Reshaping a minibinder against a bacterial FeS cluster biogenesis protein

The surface that the binder covered combined a helix bearing lysines, a group of aromatic side chains on neighbouring strands, and a loop presenting leucine, isoleucine, serine and lysine. It belonged to a bacterial FeS cluster biogenesis domain-containing protein, and the binder was a three-helix miniprotein of 65 residues.

Target sequence: MIQISETAAHKIRTLMTKQGIAEGGLRVGVKGGGCSGLSYTFGWEKQARMGDEVFEGPEGAKLFVDKKSLLYLNGTVLDYDTSLISKGFVFNNPNAKTTCGCGSSFGA

Starting binder sequence: SVPEAYMRELYKRVFRIAKKAEGGDSDDEIEREAEDRFNKMIQFIDDQGAEDFVREARAFLAANQ

Predicted complex (target, then binder):
Amino acid sequence: MIQISETAAHKIRTLMTKQGIAEGGLRVGVKGGGCSGLSYTFGWEKQARMGDEVFEGPEGAKLFVDKKSLLYLNGTVLDYDTSLISKGFVFNNPNAKTTCGCGSSFGA
Amino acid sequence: SVPEAYMRELYKRVFRIAKKAEGGDSDDEIEREAEDRFNKMIQFIDDQGAEDFVREARAFLAANQ
Repeated sequence: MIQISETAAHKIRTLMTKQGIAEGGLRVGVKGGGCSGLSYTFGWEKQARMGDEVFEGPEGAKLFVDKKSLLYLNGTVLDYDTSLISKGFVFNNPNAKTTCGCGSSFGA
Repeated sequence: SVPEAYMRELYKRVFRIAKKAEGGDSDDEIEREAEDRFNKMIQFIDDQGAEDFVREARAFLAANQ
């Protein structure tokens, strides 16, 4: 289960409107090699791919997650950081602390 | 709408100041990270976010002269 915060859901909706996407959602994933090389990926897609898990949040916001990435993201919350230099989607991901590099070390 | 080039220059200046205050990174590392982060941020920022960013960045730069 991945949850979507109200802030992140609102941002997904406004960005989809800007992109002209009436249906679809945010694709999220994990990529890279080695502990320090793991990073989050984000993109827009109109529909889930074969084998995806789909999560729904406030305002009808949707996430598309492949099953491999879900192993890292399960139990996390998608949020949106509004800070000046780190603005963007983030995960509160407890697994990143045990696997090092997921999210927190990506931008360091 | 806010021009991307303007936001990019503001972001790079803000990022440089913030990262130098943290210490430990070379100028080349700071510049590379600023470019990478900006390119990702701009893909996921709406018009209101761009306006907020410019206002906040300009305030930050004025306070750190």

All structures and changes in binding described here were predicted by computer, and none was measured.

In the starting model, the binder's first and third helices lay against the target loop at Leu84, Ile85 and Lys87. Binder Phe44, at the end of the second helix, reached the aromatic group, and the residues just after it met the target helix. Each candidate was made from the reference, meaning the best design so far, and compared with it. Substitutions always refer to the binder.

The first candidate, F53E, was predicted to weaken binding. In the binder's third helix, Phe53 had rested against target Leu84 and Lys87, and with glutamate there the binder could no longer be placed reliably. A nearby lysine can make an acid look attractive, but the cost of putting a charge against leucine probably outweighed any such pairing. The starting design remained the reference.

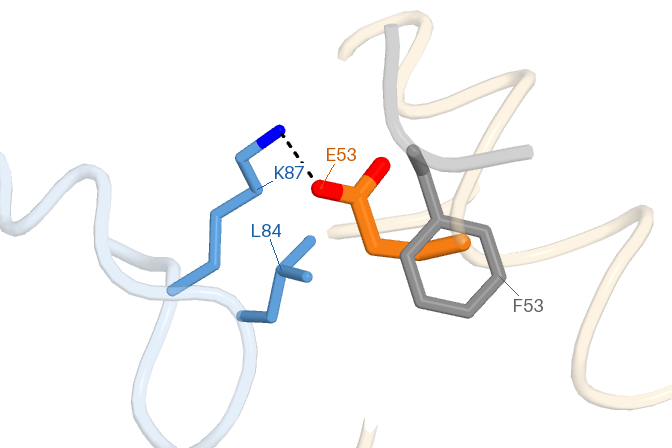
F53E beside target Leu84 and Lys87, with the old side chain in gray, the new one in orange and target residues in blue. Each close-up shows one of several predicted models, with close polar atoms joined by dashes; only those that persist from model to model count as bonds in the text.

With E9R+D28E, predicted affinity rose. Neither position 9 in the first helix nor position 28 in the second held a lasting contact with the target, before or after, so the contacts did not explain the gain. Altered surface charge or glutamate's greater tendency to form helices may have contributed. Both substitutions were carried forward into the new reference.

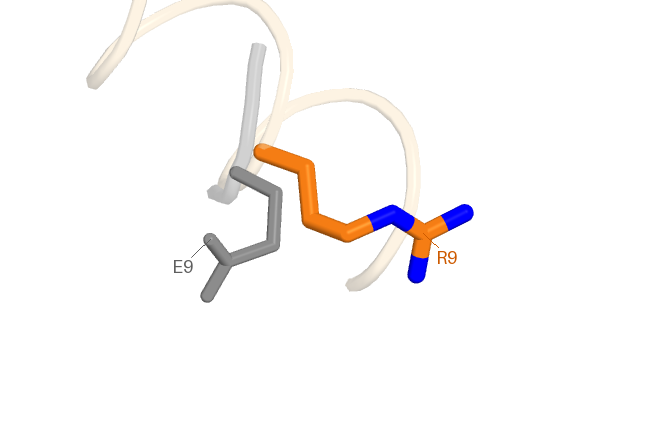
E9R, with no target residue near enough to be drawn.

R37Q left predicted binding essentially unchanged. Binder Arg37, in the second helix, had formed a hydrogen bond to target Ser86 in the starting model but only grazed it in the reference. Glutamine made no persistent contact, which suggested that this marginal interaction was worth little. Arginine was retained.

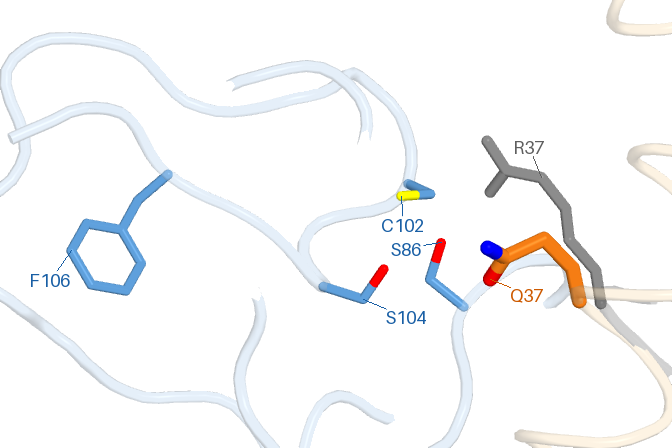
R37Q with target Ser86, Cys102, Ser104 and Phe106.

I45Q+F53V was expected to leave affinity about where it was. In the binder loop, Gln45 preserved isoleucine's backbone hydrogen bond to target Lys18, added a hydrogen bond to target Tyr80 and leaned on target Lys87. Binder Val53 still met target Leu84 and Lys87, suggesting that a smaller nonpolar residue could serve where glutamate had not, at least alongside Gln45.

Elsewhere, binder Tyr11 and Glu56 took over from Phe60 against target Leu84, and binder Phe44 took over from Asp46 against target Leu15. These rearranged contacts brought no net advantage, and the pair was not kept.

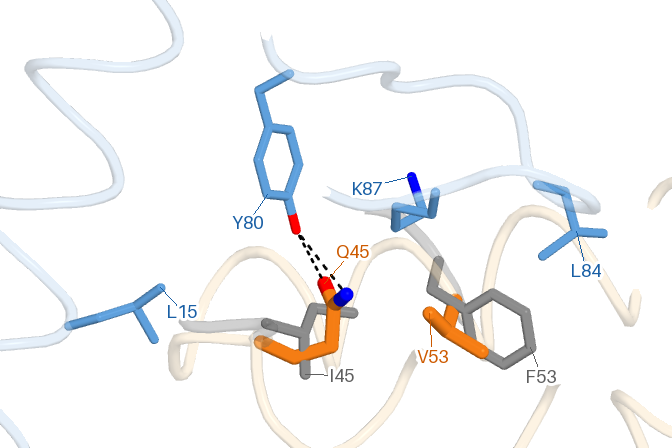
I45Q+F53V with target Leu15, Tyr80, Leu84 and Lys87.

F44L was predicted to diminish binding sharply. Binder Phe44 had nestled among target Phe42, Trp44 and Phe89 while making a backbone hydrogen bond to target Tyr80. The leucine variant had no well-defined position on the target and was set aside. Leucine is hydrophobic too, but it probably lacked the reach and flat face needed to fit among these rings.

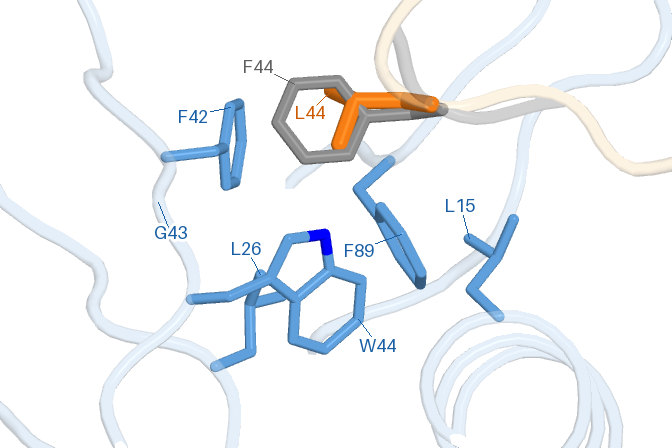
F44L with target Leu15, Leu26, Phe42, Trp44 and Phe89.

For V14L+A57M, predicted affinity fell steeply. Val14 in the binder's first helix had sat against target Leu84, which Ala57 in the binder's third helix just brushed. Enlarging both left the complex uncertain, perhaps because they crowded the space that this leucine occupied. Neither substitution was tested alone, and neither was kept.

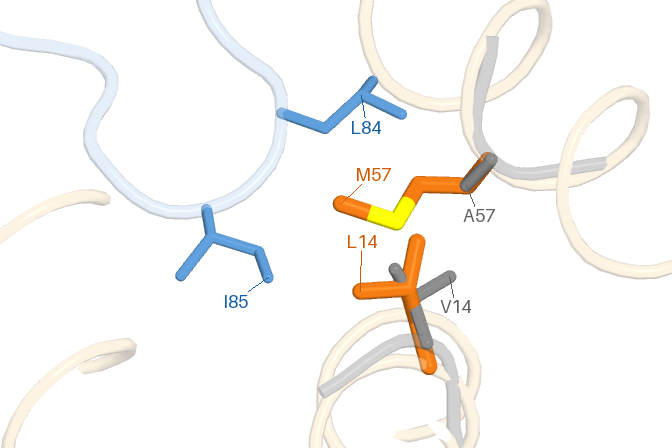
V14L+A57M with target Leu84 and Ile85.

A18M was predicted to strengthen binding. Ala18, in the binder's first helix, had made no consistent contact, whereas methionine reached target Ile85, already a partner of binder Tyr11 and Phe15. The long, flexible side chain probably covered nonpolar surface that alanine had left open. Unlike the preceding enlargement, this one apparently had room, and it became part of the reference.

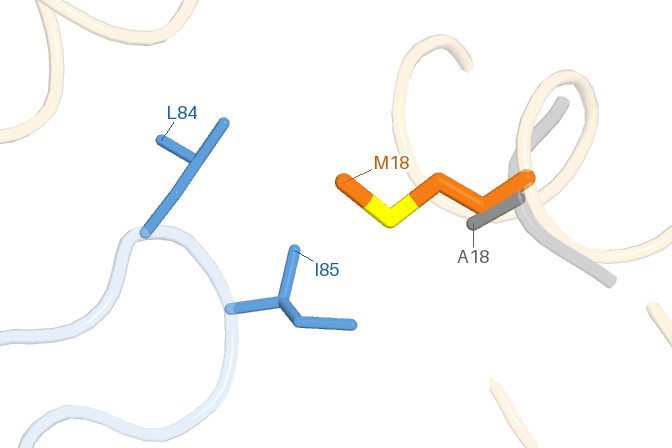
A18M with target Leu84 and Ile85.

Y11F+E56Y was expected to reduce affinity greatly. Binder Tyr11 had both lain against target Ile85 and hydrogen-bonded to its backbone, and in this reference Glu56 of the binder's third helix formed a salt bridge with target Lys87. The candidate gave no dependable bound arrangement and was dropped. Phenylalanine lacks the hydroxyl for the first bond and tyrosine lacks the charge for the second, so either loss could have mattered.

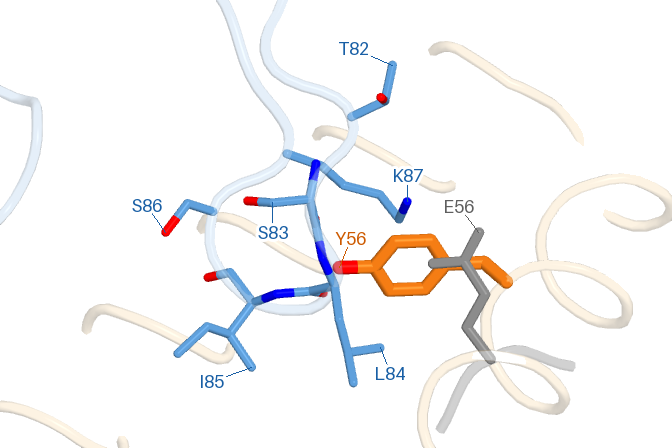
E56Y overlaid on the reference pose, with target Thr82 through Lys87.

Predicted affinity fell far below the reference with F44I. The fit of binder Phe44 against target Phe42, Trp44 and Phe89 gave way to an unresolved placement, as it had with leucine. Two separate aliphatic replacements now pointed to a need for the ring's size and shape beyond simple hydrophobicity. Phenylalanine stayed.

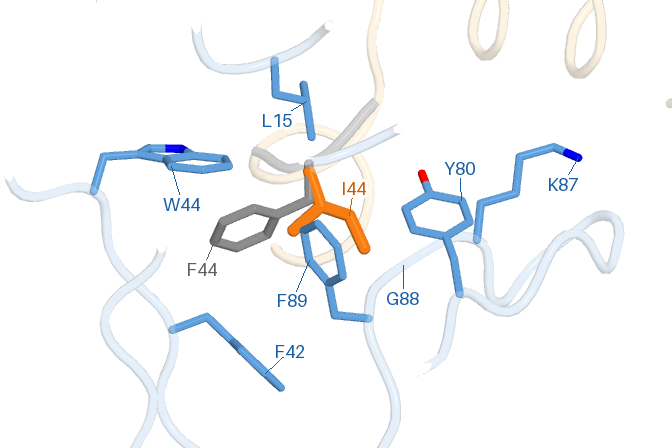
I44 from the F44I substitution overlaid on the reference pose, with target Leu15, Phe42, Trp44, Tyr80 and Phe89.

F44L+I45D was predicted to weaken binding severely. It removed the same ring and put an acid at binder position 45, whose backbone had bonded to target Lys18. No convincing complex emerged, and the reference stood. Because F44L alone had already caused a large drop, the result said little about aspartate except that it offered no rescue.

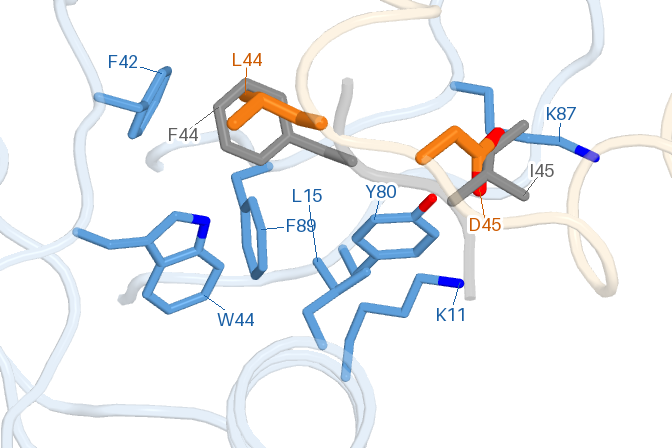
F44L+I45D with target Lys11, Leu15, Phe42, Trp44, Tyr80, Lys87 and Phe89.

R37M+I45L brought a large fall in predicted affinity. Binder Arg37 had only skimmed target Ser86 and Cys102, and binder Ile45 had made a backbone hydrogen bond to target Lys18 that leucine could in principle preserve. Those contacts did not explain why the model could no longer seat the binder, especially as each position had accepted glutamine in an earlier candidate. The pair was discarded.

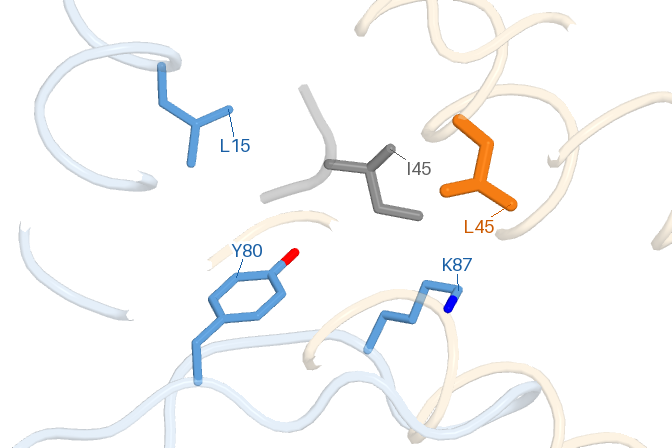
I45L overlaid on the reference pose, with target Leu15, Tyr80 and Lys87.

D25G+F60Y was expected to enhance affinity. Position 25, in the loop between the binder's first two helices, had no regular target contact with either residue, while Tyr60 in its third helix lay against target Leu84 as phenylalanine had. Glycine may have eased the turn, or tyrosine's hydroxyl may have suited a partly exposed site, but the unchanged contacts could not assign the credit. Both substitutions entered the reference.

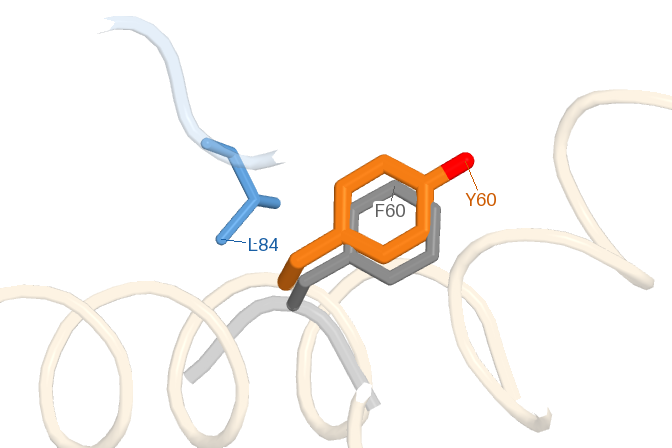
F60Y beside target Leu84.

M18N+E56V was predicted to diminish binding markedly. Binder Met18 had covered target Ile85, and binder Glu56 had paired with target Lys87. The candidate placed a polar group by the nonpolar partner and a nonpolar group by the charged one, and its binding geometry became uncertain. Either mismatch, or both, could have been responsible, and the reference was unchanged.

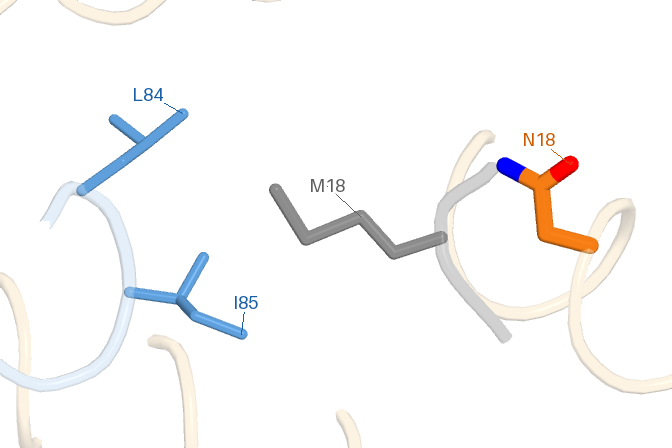
M18N overlaid on the reference pose, with target Leu84 and Ile85.

With I45K+D46L, predicted affinity fell sharply. Binder Asp46 had fitted against Lys11, Thr14 and Leu15 of the target helix, forming a salt bridge to the lysine and a hydrogen bond to the threonine. A leucine side chain can make neither bond, and lysine at binder position 45 may also have been repelled by target Lys18, its backbone's partner in the reference. The candidate could not be positioned with confidence and was not kept.

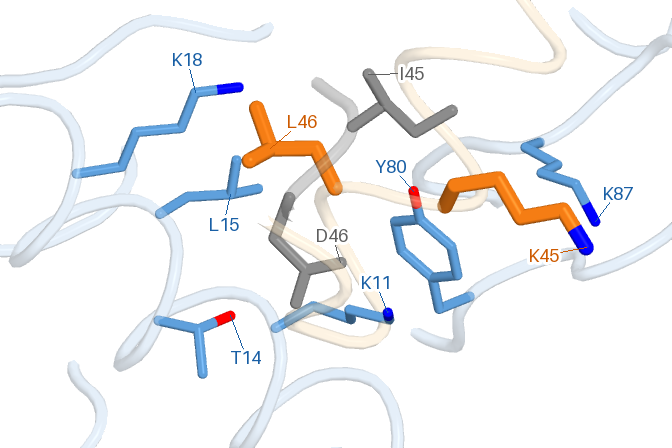
I45K+D46L overlaid on the reference pose, with target Lys11, Thr14, Leu15, Lys18, Tyr80 and Lys87.

D36R+Q43E made no appreciable difference to predicted binding. In the binder's second helix, position 36 had no stable target contact in either form, and glutamate at position 43 gave up only a glancing touch on target Gln19. These charge changes were probably too peripheral to matter much, and they were not carried forward.

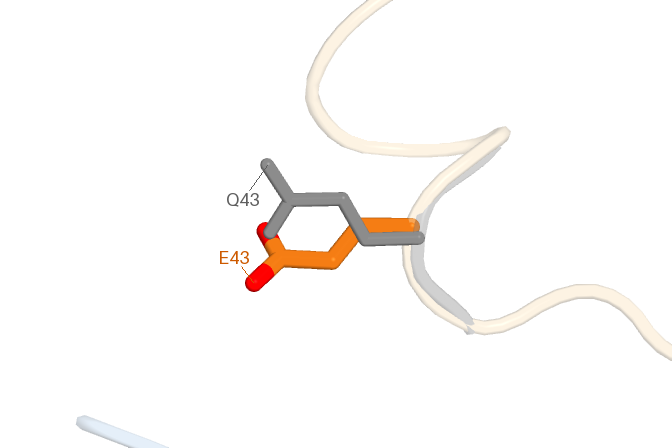
Q43E, with no target residue close enough to appear.

F15M+D46E was expected to reduce affinity by a wide margin. Phe15 in the binder's first helix had pressed against target Ile85, and binder Asp46 had bonded to target Lys11 and Thr14. Although the substitutions preserved nonpolar character and negative charge respectively, no trustworthy pose remained. Glutamate's extra methylene may have misaligned the polar bonds, or the lost ring may have loosened the packing. Both original residues stayed.

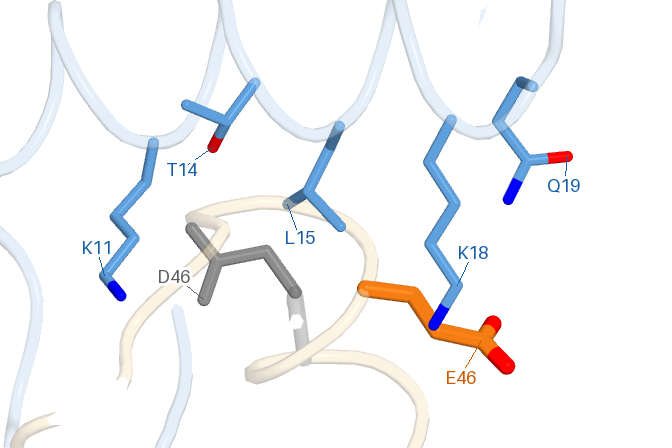
D46E overlaid on the reference pose, with target Lys11, Thr14, Leu15, Lys18 and Gln19.

Q43K+E56H was predicted to weaken binding greatly. Binder Lys43 brushed target Gln19 just as glutamine had, but binder His56 lost the salt bridge to target Lys87 and made only faint contact with target Leu84. Binder Asp46 also lost its packing against target Lys11 and Leu15, as did binder Phe53 against target Lys87. New contacts from binder Phe44 to target Leu15 and from binder Ile45 to target Lys87 evidently did not compensate. The missing salt bridge was a plausible cause, although the added lysine could not be excluded, and the pair was rejected.

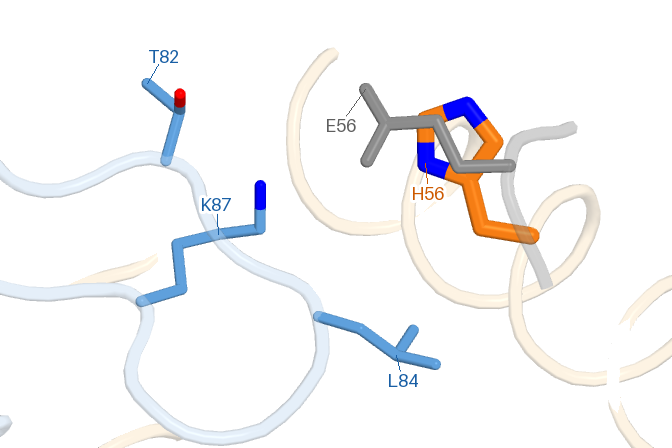
E56H with target Thr82, Leu84 and Lys87.

The best design of the series therefore carried E9R+A18M+D25G+D28E+F60Y. Its modelled interface was confident, and its predicted affinity was far above that of the start.

Final binder sequence: SVPEAYMRRLYKRVFRIMKKAEGGGSDEEIEREAEDRFNKMIQFIDDQGAEDFVREARAYLAANQ

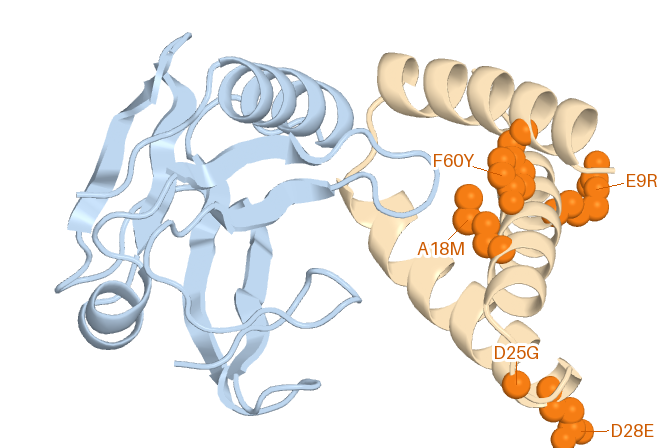
The whole final complex, with the target in pale blue, the binder in pale orange and side chains that differ from the start as orange spheres.

Against this target, the predictions most clearly favored phenylalanine at binder position 44, set among target Phe42, Trp44 and Phe89. They also favored a nonpolar cradle for the target loop, with binder Tyr11, Phe15 and Met18 around target Ile85, and binder Val14, Phe53 and Tyr60 around target Leu84. Methionine at position 18 was the only gain traced to a single substitution. The preferred designs kept polar partners around this core: binder Asp46 for target Lys11 and Thr14, binder Glu56 for target Lys87, and the hydroxyl of binder Tyr11 for the backbone of target Ile85. The evidence for those three came only from paired substitutions.

The predictions argued against leucine or isoleucine at binder position 44 and glutamate at 53. More tentatively, they argued against enlarging 14 and 57 together, removing the acid at 56, or replacing the aspartate at 46 even with glutamate. They favored preserving the aromatic anchor and the acids facing the target's lysines, while extending nonpolar contact where there was room.